# Reshaping a nanobody against a DUF6922 domain-containing protein

Our target, from the Parcubacteria group, was this DUF6922 domain-containing protein: MQKLPQIFKSILWAHDFDKCDPEKMKKTIIIQALSYGTLDHWNWIRSFYGDAEITNILSSVPMTEIRSKTRALIETIFNFNDWNYAPRGSK

Our starting binder was this nanobody: QVQLVESGGGLVQPRGSLRLSCAASGFISSILAISWYRQAPGKEREMVSTISLITDRTNYSDSVKGRFTISRDNAKNTVYLHMNSLKPEDTAVYYCNAKGPDDSPWGQGTQVTVSS

Here is the predicted structure of the unmutated complex.
């Protein structure tokens, strides 16, 4: 059961959807769902990856990879505030 | 598009109770959270309460904690604000606001007046 639901095709526009592997592309799928997704996207990533893994990914990526518009929503929905403030261009 | 319609406002005596409704229609799958705001004449609009439609987590401003409760009925696509122990300073137009990835529409507002 490694199929990515068809709803993700519209938010993974930079990828060949038929080749998207949910396990290999976990970070990209979570970032795109939290930046552009609707209720079904958010529910699916929670069900498939779990809240702990989603928040681990969020704390590990630079905050600027998340669309600024949805950062406040992420904070409210996940009770999350452990953003990675790493400067751009750091090693 | 998402449309929001508030209802349930009115004139109420101090220490009274009132339940506001925010009914959502249209592309409701885009709604991730619903917030109630209020605006009294001559004041800035302020957040009252928020409910996440993903996790059911609720938040309240300090001014309403312990008196107001936000809840939802998914079958009716409706969010409620149950207001208890009302005070004259709660007099305002109450707005609901749907929060999503792109669009954050407002309802038209419902007037709540707490008489002295």
């Amino acid at each position: 059961m490694q199929k990515l639901p068809q709803i993700f095709k519209s938010i993974l526009w930079a990828h060949d959807f038929d080749k998207c592997d949910p396990e290999k592309m976990k970070k990209t799928i979570i970032i795109q769902a939290l930046s552009y997704g609707t209720l079904d996207h958010w529910n699916w990533i929670r069900s498939f990856y779990g809240d702990a893994e989603i928040t681990n990914i969020l704390s590990s990526v630079p905050m600027t990879e998340i669309r600024s518009k949805t950062r406040a929503l992420i904070e409210t929905i996940f009770n999350f505030n452990d953003w990675n403030y790493a400067p751009r261009g750091s090693k | 598009q998402v449309q929001l319609v508030e209802s349930g406002g009115g004139l109420v005596q101090p220490r009274g109770s009132l339940r506001l409704s925010c009914a959502a229609s249209g592309f409701i799958s885009s709604i991730l959270a619903i917030s109630w705001y209020r605006q009294a004449p001559g004041k800035e609009r302020e957040m009252v309460s928020t409910i996440s439609l993903i996790t059911d987590r609720t938040n309240y401003s300090d001014s309403v904690k312990g008196r107001f409760t936000i809840s939802r009925d998914n079958a009716k696509n409706t969010v409620y604000l149950h207001m208890n122990s009302l005070k004259p300073e709660d007099t305002a137009v109450y707005y609901c606001n749907a929060k999503g990835p792109d669009d954050s529409p407002w309802g038209q507002g419902t007037q709540v007046t707490v008489s002295s």

The site was largely helical. It offered nonpolar surface at the target's Tyr36, Leu39, Trp42, Leu73 and Ile77, and positive charge at Arg46, Arg67 and Lys69. The nanobody's CDR1 loop lay against Thr38, Leu39 and Trp42, CDR2 reached from Leu39 to Asn79, and CDR3 met Tyr36, Arg67, Lys69 and Leu73.

Numbering runs sequentially along each chain, without an antibody scheme. All structures and binding effects here were computed, and only experiments could confirm them. Each step mutated the incumbent, the best design up to that point.

## Step 1: Ala33Leu + Thr55Val

This pair left predicted binding about the same, so the starting design stayed. In CDR1, Leu33 reached the target's Leu73 and Thr76, where alanine had only grazed Leu73. In CDR2, Val55 still rested on the target's Ile77 but, lacking a hydroxyl, lost the hydrogen bond to its backbone. With neighbouring contacts also shifting, gains and losses may have cancelled.

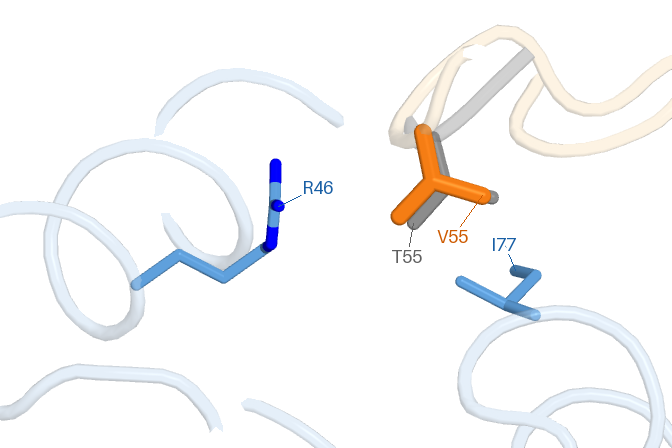
Thr55Val is shown near Arg46 and Ile77, with the old side chain gray, the new one orange and target residues blue. Only one of the repeated predictions is pictured each time, with dashes for its possible hydrogen bonds; only those that persist from model to model count as bonds in the text.

## Step 2: Ser52Thr + Ile54His

With these CDR2 mutations, the nanobody was far less likely to bind, by the model, and could not be placed reliably. Ile54 had nestled among the target's Leu39, Trp42, Arg46 and Ile77, and Ser52 had touched Ile77. A polar ring plausibly suited that greasy patch poorly, although threonine may have contributed.

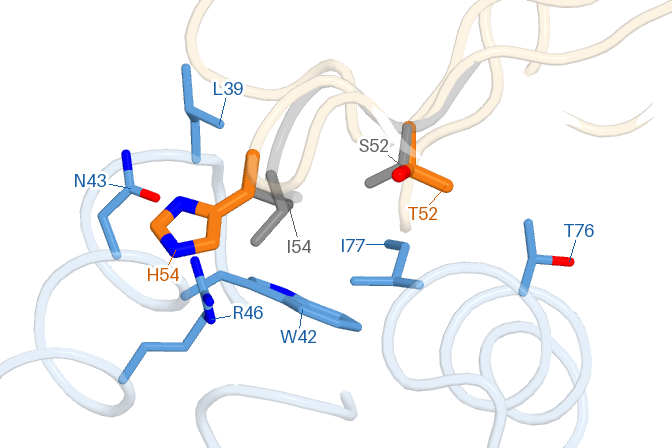
Ile54His and Ser52Thr are overlaid on the incumbent's pose near target Leu39, Trp42, Arg46 and Ile77.

## Step 3: Phe27Leu + Arg57Thr + Asp102Val

This variant was predicted to bind worse. The smaller side chains at 27 and 57 let go of the target's Thr38 and Asn79, respectively. Val102 kept a backbone hydrogen bond to the target's Lys69 but could not replace aspartate's salt bridge with Arg67. Every loop gave something up, so no single loss could be blamed.

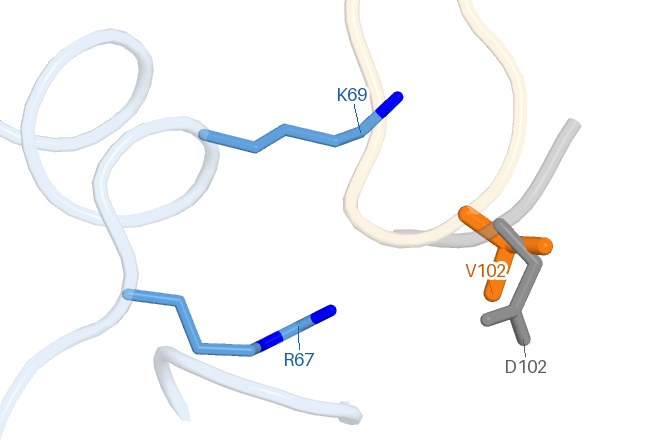
Asp102Val is shown with target Arg67 and Lys69.

## Step 4: Ser29Asn + Asp102Glu

Together, these mutations were predicted to stabilize the complex, and the variant became the incumbent. Asn29 in CDR1 retained the backbone-to-backbone hydrogen bond with the target's Leu39 and added a hydrogen bond to Thr38. Glu102 in CDR3 preserved the Arg67 salt bridge and the backbone bond to Lys69. The new bond was a plausible source of the gain, but glutamate's longer reach could also have helped.

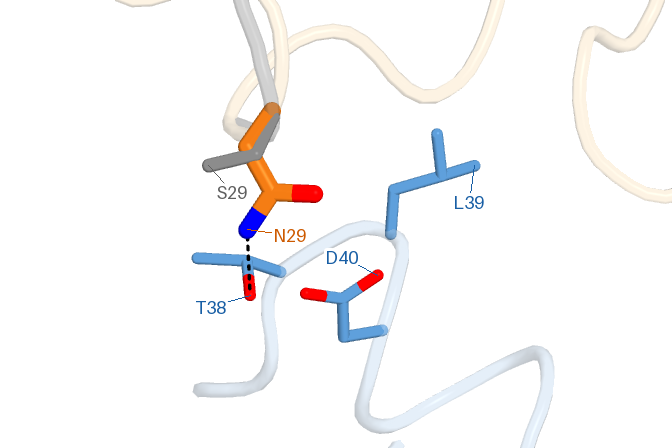
Ser29Asn is shown beside target Thr38, Leu39 and Asp40.

## Step 5: Ser104Asp

This lone CDR3 mutation was predicted to improve binding and was carried forward. Serine had made no lasting contact, whereas aspartate formed a salt bridge with the target's Lys69. The backbone of the binder's Gly100 also gained a hydrogen bond to that lysine. Here the credit was clear, and charge pairing was the likely reason.

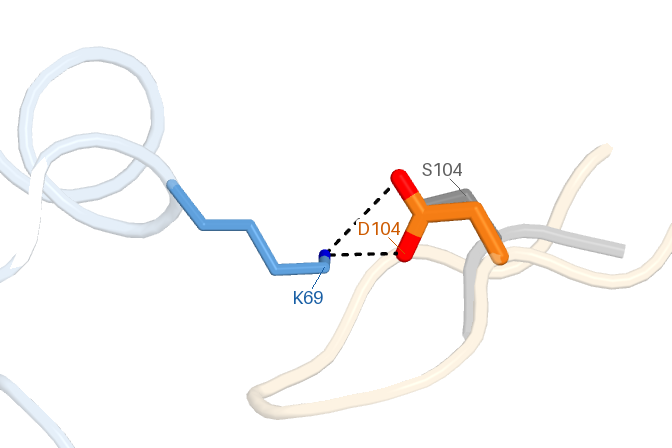
Ser104Asp is shown with target Lys69.

## Step 6: Lys99Gln + Pro101Leu

The model judged this variant much less likely to bind and found no dependable placement. Lys99 had leaned on the target's Leu73, presumably through its hydrocarbon stem. Pro101 had touched Tyr36 and made a backbone hydrogen bond to Arg67. Either shortening the lysine or removing proline's rigidity could have unsettled CDR3.

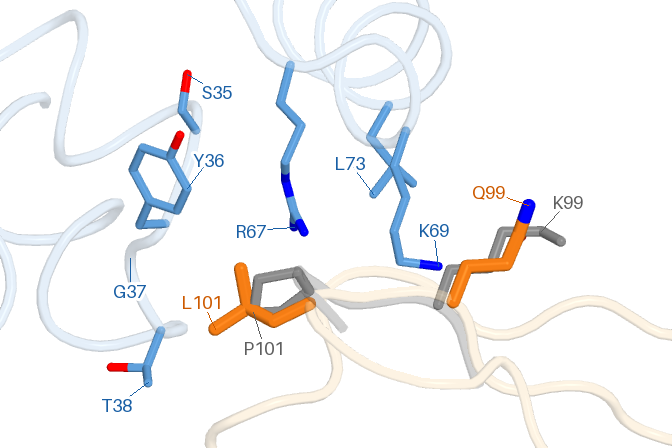
Pro101Leu and Lys99Gln are shown near target Tyr36, Arg67, Lys69 and Leu73.

## Step 7: Asp56Gly

This CDR2 mutation was predicted to destabilize the complex. Neither residue held a contact with the target, yet the neighbours suffered: Ser52 left the target's Ile77, Thr55 lost its bond to the Ile77 backbone, and Arg57 lost its bond to Asn79. Glycine's flexibility may have loosened the loop.

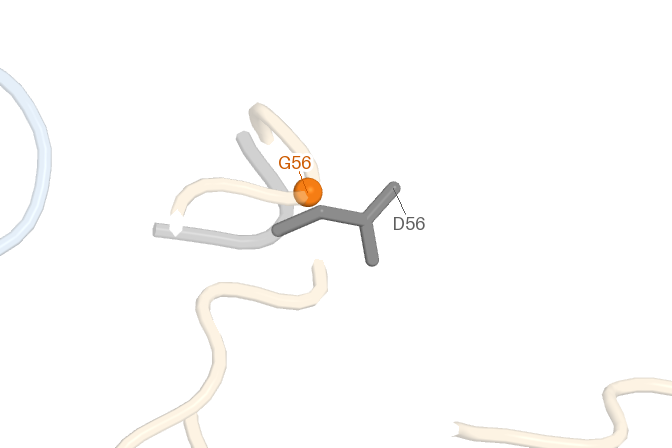
Asp56Gly is shown, with no target residue close enough to draw.

## Step 8: Leu32Tyr + Gly100Glu + Glu102Gln

Predicted binding fell sharply with this trio, and the binding mode became uncertain. Leu32 in CDR1 had fitted against the target's Thr38, Leu39 and Trp42, where tyrosine may have been too bulky. Glu100 put a side chain where glycine had bonded to Lys69, and Gln102 removed the charge facing Arg67. Any of these could have mattered.

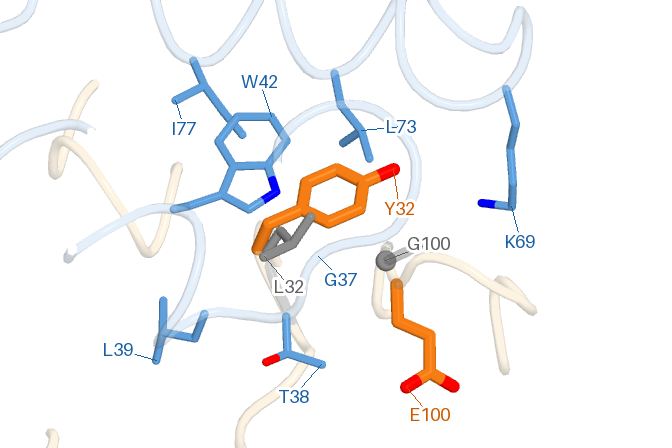
Leu32Tyr and Gly100Glu are overlaid on the incumbent's pose near target Leu39, Trp42 and Lys69.

## Step 9: Ile54Val + Gly100Thr + Pro101Leu

This combination was predicted to bind better and took over as incumbent. Val54 kept isoleucine's partners, including the backbone hydrogen bond to the target's Arg46, and Thr100 kept the backbone bond to Lys69. Leu101 held on to Tyr36 and Arg67 while extending to Thr70.

Elsewhere, the binder's Asn29 gained a hydrogen bond to Asp40 and Leu53 met Leu39, although Thr55 lost its bond to Ile77. No mutation could claim the gain alone. Still, Leu101 was evidently acceptable here, which cast suspicion on Lys99Gln in step 6.

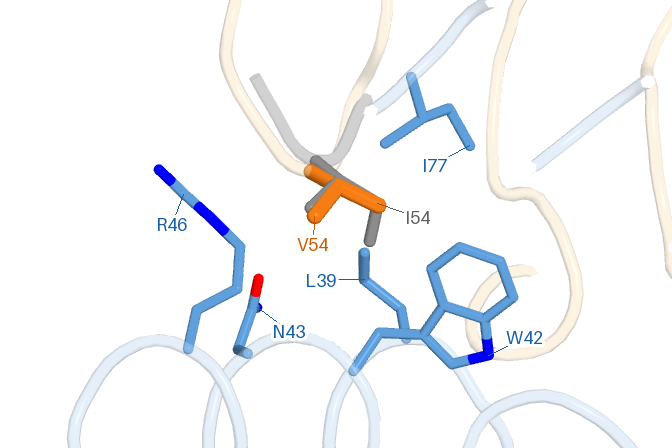
Ile54Val is shown among target Leu39, Trp42, Arg46 and Ile77.

## Step 10: Leu32His

This single mutation was predicted to destabilize the complex severely. Histidine hydrogen-bonded to the target's Trp42 and touched Thr38 and Leu73, but gave up Leu39. The binder's Leu53 also lost Leu39, and Asn29 lost its bond to the Asp40 backbone. Apparently, a new hydrogen bond could not make up for leucine's nonpolar fit.

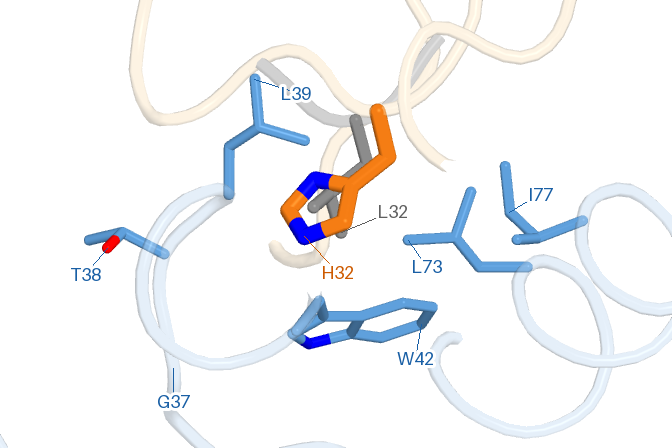
Leu32His is shown near target Thr38, Leu39, Trp42 and Leu73.

## Step 11: Thr50Val + Leu53Ile + Glu102Lys

These mutations made binding far less likely, by the model, and no trustworthy arrangement emerged. In CDR2, Thr50 had made no stable contact and Leu53 had touched the target's Leu39. Both replacements were conservative. The charge reversal at 102 was the likelier culprit, since it traded a salt bridge with Arg67 for possible repulsion.

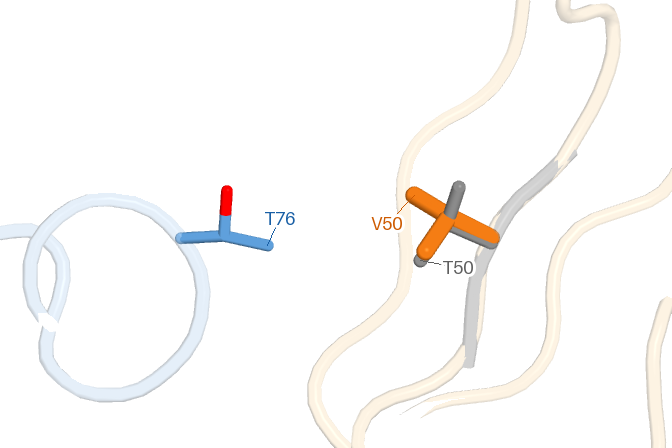
Thr50Val is overlaid on the incumbent's pose near target Thr76.

## Step 12: Ser52Arg + Thr55Tyr + Lys99Glu

Here the nanobody was predicted to bind much worse, with its position unresolved. Ser52 had just brushed the target's Ile77, and Thr55 had sat against Arg46 and Ile77, so large replacements may have crowded CDR2. Glu99 also replaced the lysine that had rested on Leu73. These effects could not be separated.

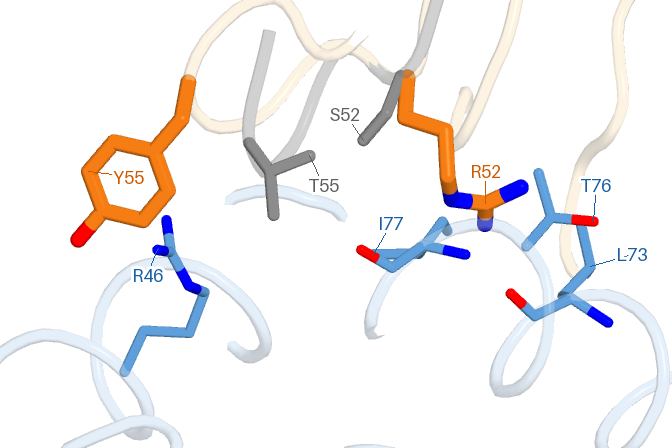
Thr55Tyr and Ser52Arg are overlaid on the incumbent's pose near target Arg46, Leu73, Thr76 and Ile77.

## Step 13: Val54Trp + Arg57Tyr + Glu102Tyr

Adding these aromatics was predicted to weaken binding greatly, and the model settled on no credible complex. Tryptophan may have overfilled valine's place by the target's Leu39 and Trp42. The tyrosines replaced an arginine that had touched Asn79 and the acid that had paired with Arg67.

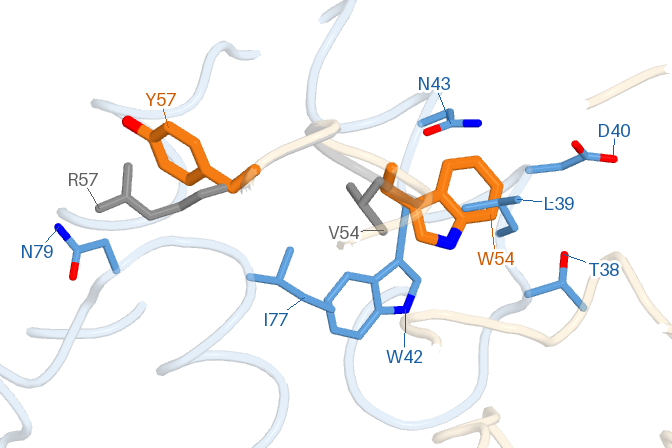
Val54Trp and Arg57Tyr are overlaid on the incumbent's pose near target Leu39, Trp42, Ile77 and Asn79.

## Step 14: Leu101Tyr

Predicted binding hardly moved with this mutation, and the incumbent stayed. Tyrosine kept the contact with the target's Tyr36 and the backbone bond to Arg67, but lost Thr70. Although the binder's Asn29 and Leu53 also shed contacts, this CDR3 position seemed to have room for a ring.

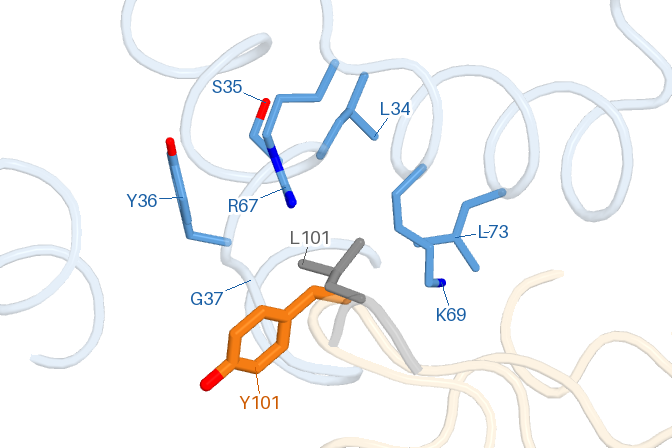
Leu101Tyr is shown near target Tyr36, Arg67 and Leu73.

## Step 15: Leu101Arg

Arginine at the same position was predicted to bind worse. Like tyrosine, it kept the Tyr36 contact and the backbone bond while losing Thr70. Unlike tyrosine, it brought positive charge close to the target's Arg67, so repulsion was the likely difference.

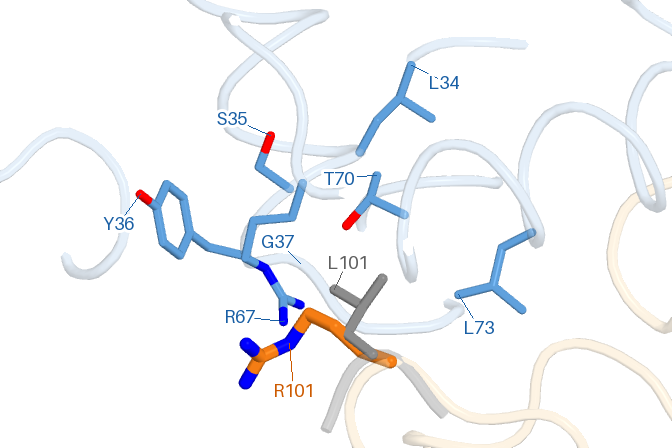
Leu101Arg is shown near target Tyr36, Arg67 and Thr70.

## Step 16: Asn29Ser + Ser52Ile

This pair was predicted to destabilize the complex greatly, leaving its geometry in doubt. Asn29 had hydrogen-bonded to the target's Thr38 and Asp40, which shorter serine might not reach. Yet Ser29 had been tolerated in the starting design, so crowding by Ile52 near the target's Ile77 was also plausible.

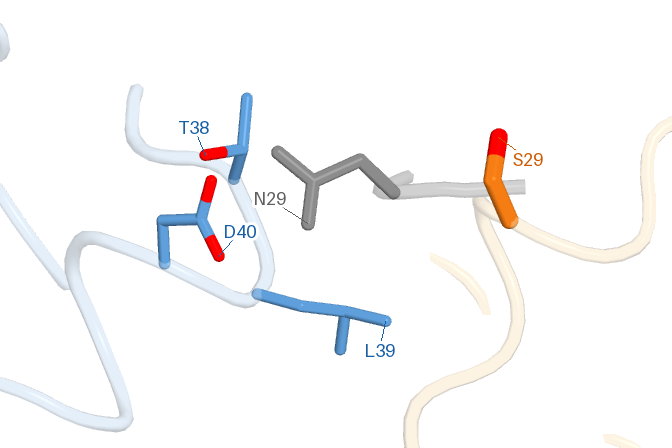
Asn29Ser is shown beside target Thr38, Leu39 and Asp40.

## The resulting design

The best design overall came from step 9 and carried Ser29Asn + Ile54Val + Gly100Thr + Pro101Leu + Asp102Glu + Ser104Asp. It was predicted to bind far better than the starting nanobody, with a confidently modelled interface.

Its sequence was: QVQLVESGGGLVQPRGSLRLSCAASGFINSILAISWYRQAPGKEREMVSTISLVTDRTNYSDSVKGRFTISRDNAKNTVYLHMNSLKPEDTAVYYCNAKTLEDDPWGQGTQVTVSS

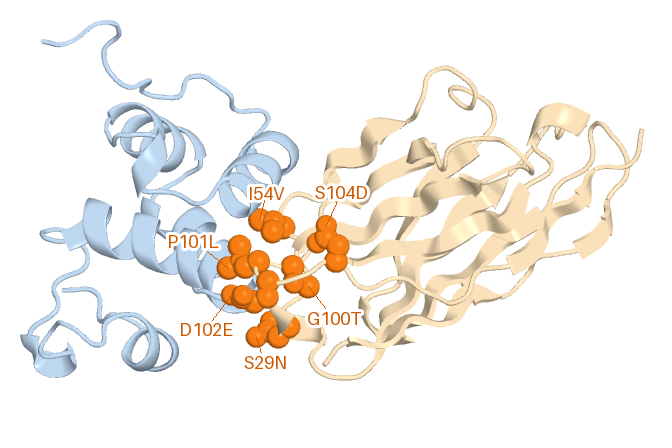
The whole final complex is shown with the target pale blue, the binder pale orange and side chains that differ from the start as orange spheres.

## What this target wants

The predictions favored acidic side chains at binder positions 102 and 104, facing the target's Arg67 and Lys69. Between CDR3's backbone hydrogen bonds, position 101 suited an uncharged residue against Tyr36, with leucine and tyrosine about equal. Positive charge near Arg67 was disfavored.

Around the target's Leu39, Trp42 and Ile77, the model preferred aliphatic side chains: leucine at 32 and 53, and valine or isoleucine at 54. Every variant with a ring at 32 or 54 fared much worse, though only His32 was tested alone. At the polar edge, Asn29 supplied hydrogen bonds to Thr38 and Asp40.

The predictions also favored keeping Asp56 over glycine, perhaps for loop shape. More tentatively, because they were only changed alongside other residues, they favored a small Ser52, Lys99 against the target's Leu73, and Phe27 and Arg57 against Thr38 and Asn79.